Engineer: A loop tyrosine, flanked by a proline and a glutamate just before it, marks this site on an SMI1/KNR4 family protein from Streptococcus. The binder is a nanobody, numbered sequentially along its chain.

The target sequence is: MSKISDELKLISGLEATKGANDEQILKAQNKLTIKFSTDYIDYLREFGVVNFFGTEWQGLNGPEYLNVVKSTLEARETYPDFPVNMFILEDLGFDGILILLDTNGSVFEWQYGSCKKLYSNMSEYLKECVARKE

The starting nanobody is: EVQLVESGGGLVQAGGSLRLSCVASGIIISSRFMAWYRQPPGNERDWVATIKGDRLDYADSVKGRFTVSRDNAKNTLYLQMNSLEPEDTATYYCWDFRSRIWGQGTLVTVSS

Analyst: That tyrosine is the target's Tyr65, in the Asn61 to Tyr65 loop. The site also includes a loop from Gly13 to Lys18, strand residues Asn51 and Glu56, and helical Glu46 and Phe47. Every structure and outcome here is computed rather than measured.

Engineer: What happens with Lys52→Ser in the binder's CDR2, together with Arg98→Asn in CDR3?

Analyst: The pair is predicted to impair binding severely. Lys52 hydrogen-bonds to the target's Asn51 and pairs with its Glu56, while Arg98 forms a salt bridge with its Glu15. The variant has no reliable pose, so the new contacts are unknown, and neither swap can be blamed alone.

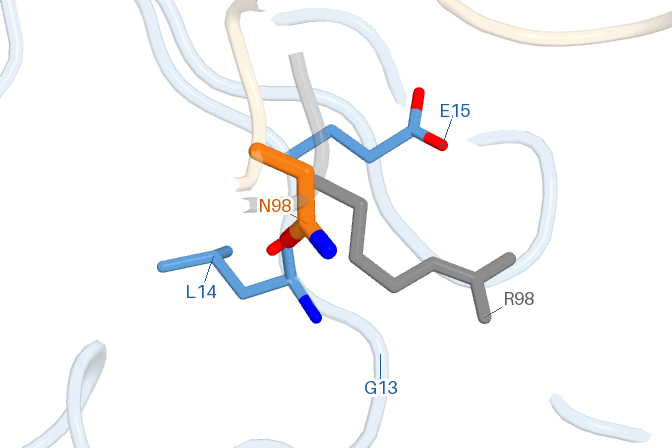
Arg98→Asn is shown near the target's Gly13, Leu14 and Glu15, with the old side chain gray, the new one orange and target residues blue. In every panel, a dashed line is a polar contact in that particular model; the discussion ignores those that don't recur across predictions.

Engineer: And Gly53→Asn, also in CDR2?

Analyst: It is predicted to be tolerated, with no real gain, so the starting design remains the incumbent. Neither residue keeps up a contact with the target.

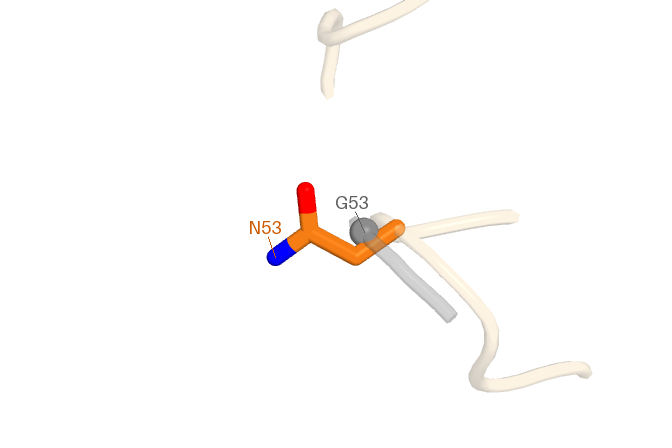
Gly53→Asn is shown with no target residue close enough to draw.

Engineer: How does Arg55→Ile fare in the same loop?

Analyst: That swap is predicted to be very damaging. Arginine lies against the target's Tyr65, whereas isoleucine finds no lasting partner. The binder's Asp57 also loses Tyr65, and its Lys52 loses the bond to Asn51. A long, cationic side chain may suit the aromatic ring and help seat the whole of CDR2.

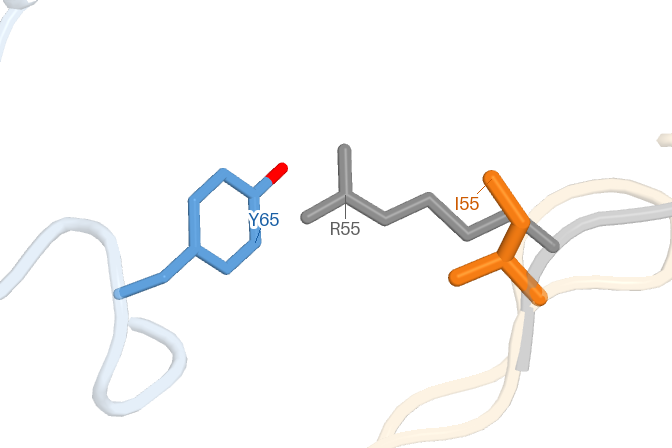
Arg55→Ile is shown beside the target's Tyr65.

Engineer: What about Phe33→Met in CDR1?

Analyst: This is predicted to improve binding, and the design becomes the incumbent. Phenylalanine rests against the target's Glu15 and Asn51, while Met33 has a backbone hydrogen bond with Glu15. A flexible side chain may let the loop settle more comfortably. The gain comes even though the salt bridges from the binder's Lys52 and Arg98 disappear.

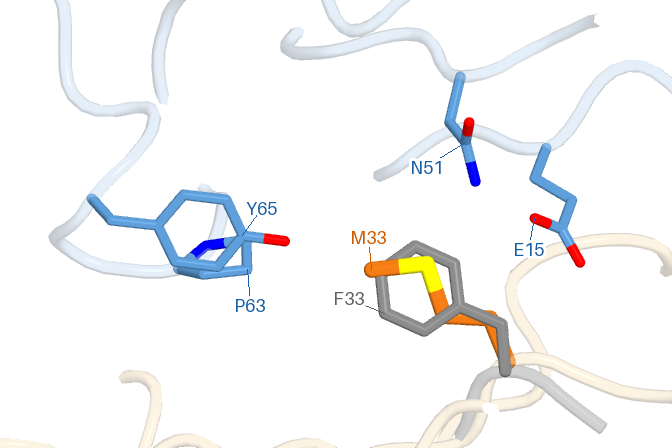
Phe33→Met is shown with the target's Glu15, Asn51, Pro63 and Tyr65.

Engineer: With Met33 in place, what does Trp95→His do in CDR3?

Analyst: It is predicted to impair binding heavily. Tryptophan hydrogen-bonds to the backbone of the target's Ala16 and covers Thr17 and Lys18. Histidine only grazes Ala16 and Thr17, probably because its smaller ring lacks the reach. A new contact between the binder's Arg98 and the target's Glu15 does not compensate.

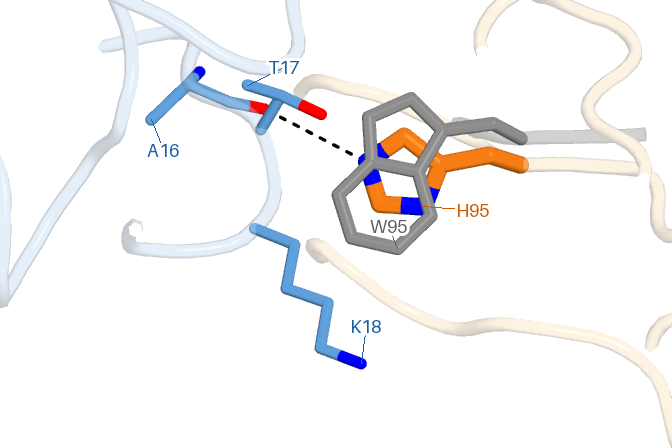
Trp95→His is shown against the target's Ala16, Thr17 and Lys18.

Engineer: Arg100→Lys keeps the charge in CDR3. How does it compare?

Analyst: It is predicted to be highly damaging. Arginine touches the target's Ala16 and Phe47 and hydrogen-bonds to the backbones of Thr17 and Glu46. With lysine, the complex cannot be placed with confidence. Arginine's flat guanidinium group can donate bonds in several directions, a bridging role that a single amine probably cannot fill.

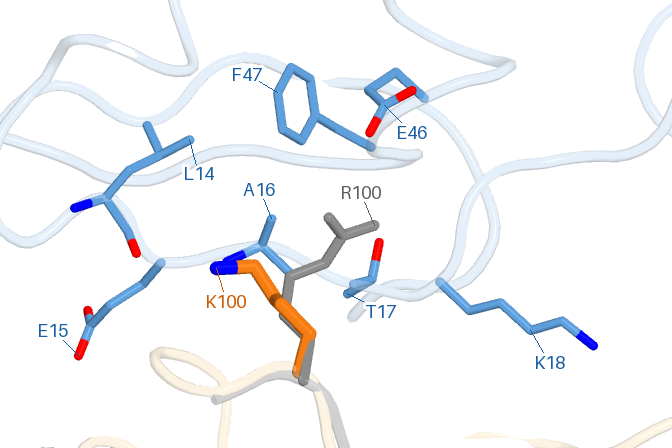
Arg100→Lys is laid onto the earlier design's pose, among the target's Leu14 to Lys18, Glu46 and Phe47.

Engineer: And the nearby Arg98→His?

Analyst: That one is predicted to be tolerated, leaving the incumbent in place. Both side chains lean on the target's Gly13, and the binder's framework Glu44 gains a hydrogen bond to the target's Gln24. Arginine seems dispensable here.

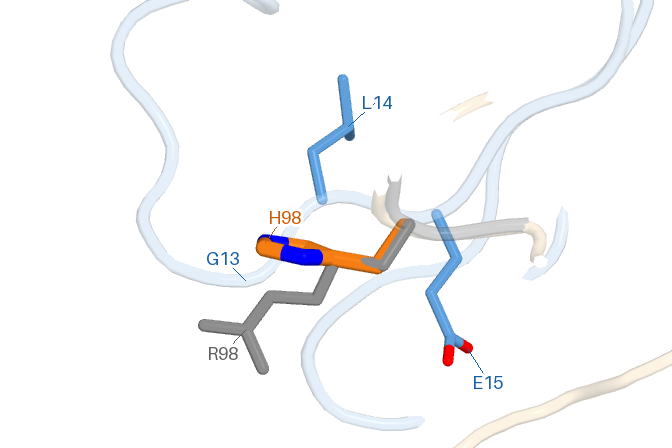
Arg98→His is shown near the target's Gly13, Leu14 and Glu15.

Engineer: Back in CDR1, what comes of Arg32→Asn?

Analyst: The swap is predicted to be advantageous, and it joins Met33 in the incumbent. Both residues merely brush the target's Glu15, so their own contacts do not explain it. Elsewhere, the binder's Met33 now meets the target's Pro63, Lys52 regains its salt bridge with Glu56, and Arg98 bonds to the Gly13 backbone. The benefit may be indirect, through how the loops sit.

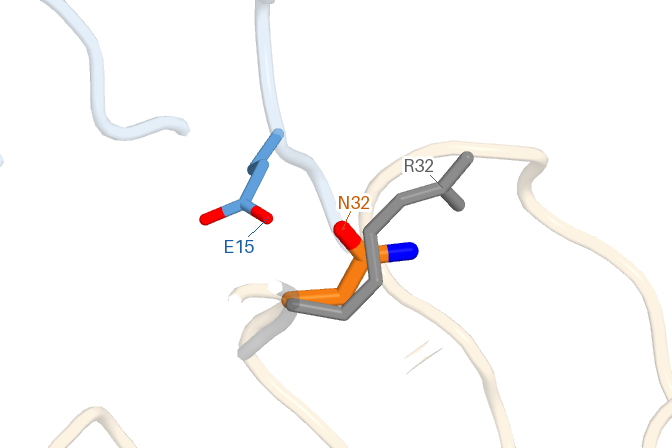
Arg32→Asn is shown beside the target's Glu15.

Engineer: How does Phe97→Ile in CDR3 do against that design?

Analyst: It is predicted to impair binding sharply. Phe97 lies along the target's Glu15, Ala16 and Thr17, with a main-chain hydrogen bond to Ala16. The isoleucine design yields no trustworthy pose. Its branched bulk may fit poorly where the two backbones come together.

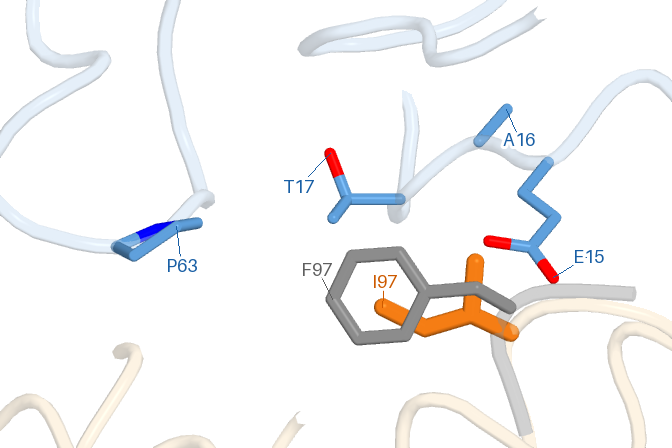
Phe97→Ile is shown with the target's Glu15, Ala16, Thr17 and Pro63.

Engineer: What if Arg55→Tyr is combined with Trp95→Thr?

Analyst: Together they are predicted to be very damaging. The swaps remove the arginine on the target's Tyr65 and the tryptophan spanning Ala16 to Lys18, and no dependable pose remains. Both positions have already proved sensitive in the models, but this design cannot separate their effects.

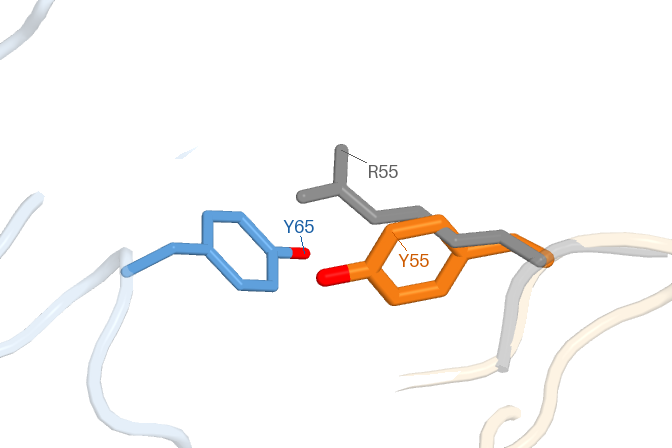
Arg55→Tyr is laid onto the earlier design's pose, beside the target's Tyr65.

Engineer: What does Met33→Gln do in CDR1?

Analyst: It is predicted to impair binding greatly. Glutamine keeps the backbone bond with the target's Glu15 and adds a hydrogen bond to Asn51, but gives up methionine's contact with Pro63. A flexible nonpolar side chain apparently suits the space beside the proline better than an amide does, even one with a bonding partner.

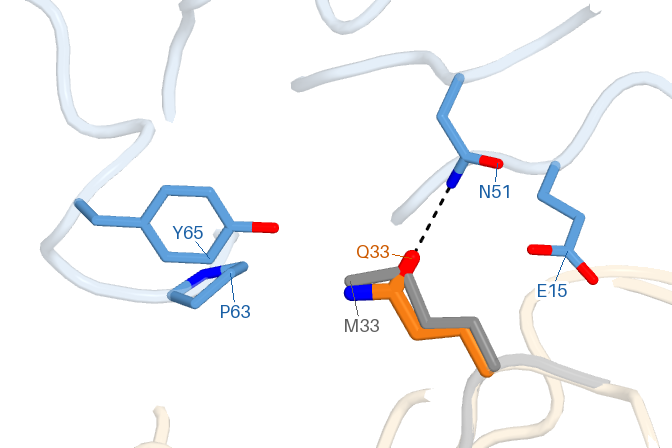
Met33→Gln is shown with the target's Glu15, Asn51, Pro63 and Tyr65.

Engineer: And Trp95→Ile in CDR3?

Analyst: This too is predicted to be strongly damaging. Isoleucine still touches the target's Thr17, but loses Lys18 and has no side-chain donor for the Ala16 backbone. The binder's Phe97 picks up Pro63, while its Trp47 slips off Gly62. Taken with the histidine result, this suggests the position needs both the breadth of the indole and its hydrogen bond.

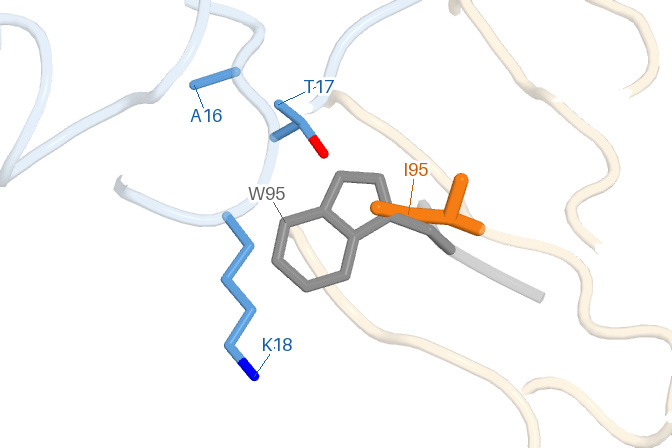
Trp95→Ile is shown against the target's Ala16, Thr17 and Lys18.

Engineer: What about an aromatic ring in CDR2, with Asp57→Phe?

Analyst: It is predicted to impair binding, though less drastically. Like aspartate, phenylalanine contacts the target's Tyr65, and the binder's Thr50 gains Pro63. However, the binder's Arg55 loses its hold on Tyr65, so the new ring may be crowding out a more useful partner.

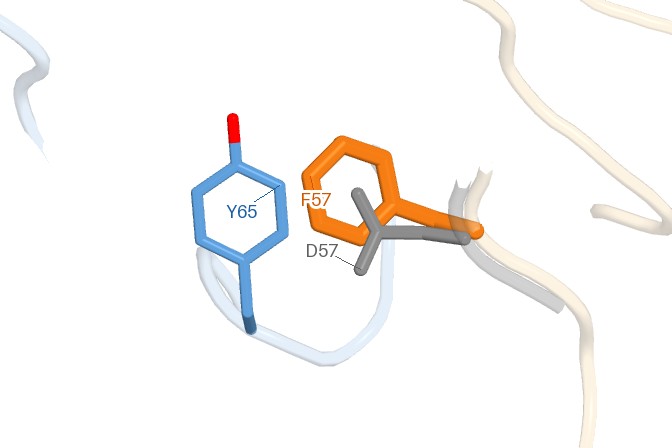
Asp57→Phe is shown beside the target's Tyr65.

Engineer: How do Arg55→Ser and Phe97→Thr fare together?

Analyst: They are predicted to be severely damaging. Serine loses the target's Tyr65. Threonine keeps Glu15 and the main-chain bond to Ala16, but not Thr17. The binder's framework gains contacts with Lys18 and Asn21, while its Arg98 loses the bond to Gly13 and its Arg100 lets go of Ala16 and Thr17. Losing Arg55 could be enough to explain the result, so threonine's share is unclear.

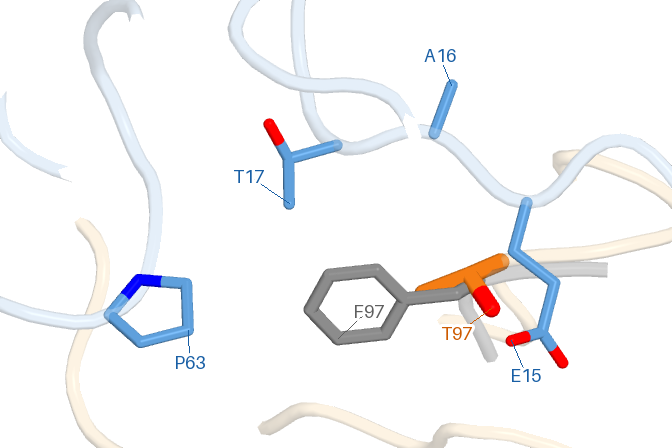
Phe97→Thr is shown with the target's Glu15, Ala16, Thr17 and Pro63.

Engineer: And Phe97→Leu on its own?

Analyst: Leucine is predicted to impair binding substantially. In place of phenylalanine's fit along the target's Glu15 to Thr17, there is no convincing pose. As with isoleucine, being large and hydrophobic is evidently not enough, and the branched shape may be the obstacle.

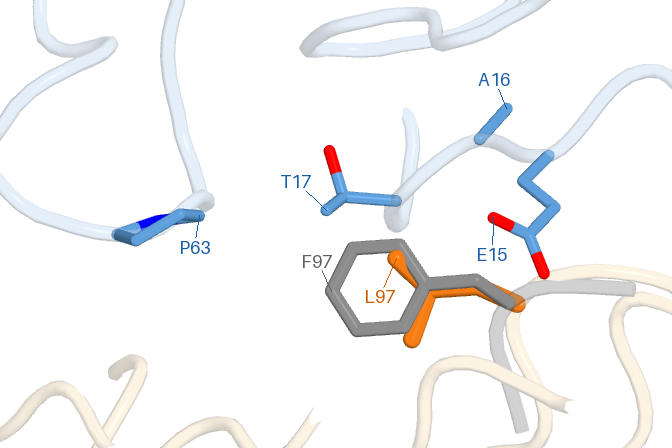
Phe97→Leu is shown with the target's Glu15, Ala16, Thr17 and Pro63.

Engineer: Does Ser31→Lys in CDR1 change anything?

Analyst: It is predicted to be neutral, and the incumbent stays. Serine and lysine both only skim the target's Glu15, so the added positive charge finds no firm partner.

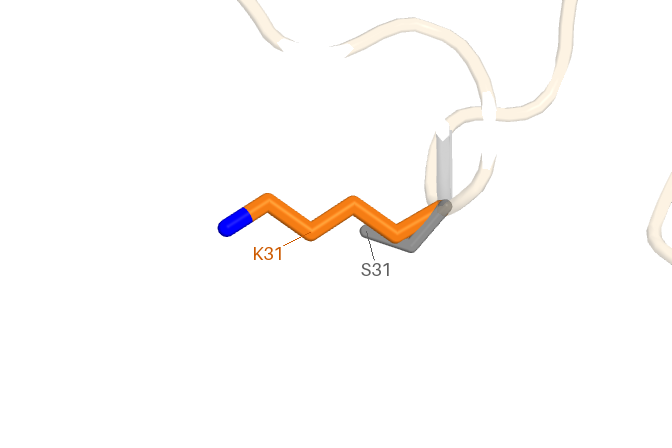
Ser31→Lys is shown with no target residue near enough to draw.

Engineer: What about Lys52→Asp in CDR2 with Phe97→Ala in CDR3?

Analyst: The pair is predicted to improve binding, giving a new incumbent. Position 52 trades a salt bridge with the target's Glu56 for a negative charge close to both Glu15 and Glu56, which does not explain a gain. Ala97 keeps Glu15 and the main-chain bond to Ala16. The binder's Tyr37 and Arg45 now reach the target's Lys18, while Trp95 leaves it and Arg100 leaves Ala16. The binder's Asp60 also no longer sits near the like-charged Glu64. A small residue at 97 may let the framework move in, but neither swap is tested alone.

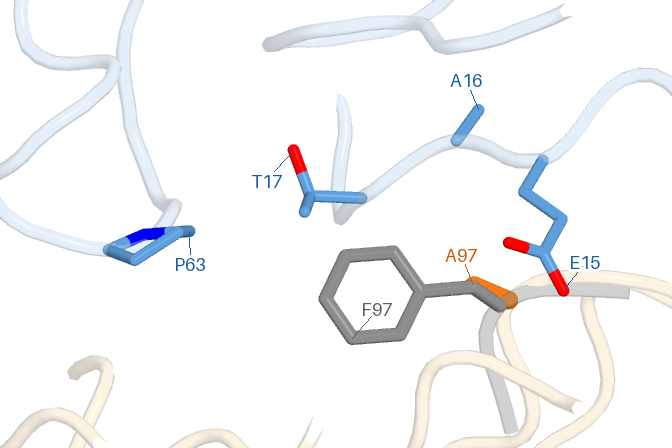
Phe97→Ala is shown with the target's Glu15, Ala16, Thr17 and Pro63.

Engineer: Which design is best overall?

Analyst: That one, carrying Arg32→Asn, Phe33→Met, Lys52→Asp and Phe97→Ala. It is predicted to improve binding greatly over the start, and its interface is modelled with confidence.

Its sequence is: EVQLVESGGGLVQAGGSLRLSCVASGIIISSNMMAWYRQPPGNERDWVATIDGDRLDYADSVKGRFTVSRDNAKNTLYLQMNSLEPEDTATYYCWDARSRIWGQGTLVTVSS

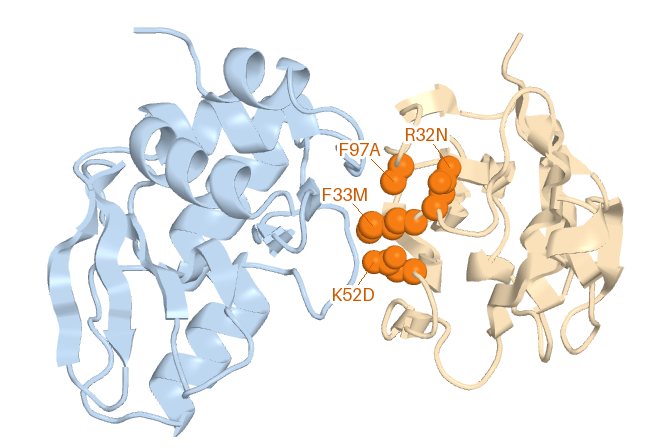
The whole final complex is shown with the target pale blue, the binder pale orange and the side chains that differ from the start as orange spheres.

Engineer: So what does this target want from a binder?

Analyst: The predictions favor a close fit to its two loops. Along the target's Gly13 to Lys18, they favor the binder's Trp95 for its broad ring and hydrogen bond, and a main-chain bond from position 97 to Ala16. That position accepts phenylalanine, or alanine alongside Asp52. Arg100 is preferred to lysine, and in the final model it reaches the target's Glu46 and Phe47. Framework Tyr37, Arg45 and Trp102 gather around the target's Lys18.

On the other loop, they favor the binder's flexible, nonpolar Met33 against Pro63, with Asn32 beside it, and Trp47 over Gly62 to Glu64. The target's Tyr65 is best served by the binder's Arg55 and Asp57, with that arginine also pairing with Glu56.

Binder positions 31, 53 and 98 tolerate the single swaps tried, and a salt bridge from position 52 appears optional. The predictions argue against replacing Arg55 or Arg100, shrinking Trp95, and placing leucine or isoleucine at 97, glutamine at 33 or phenylalanine at 57.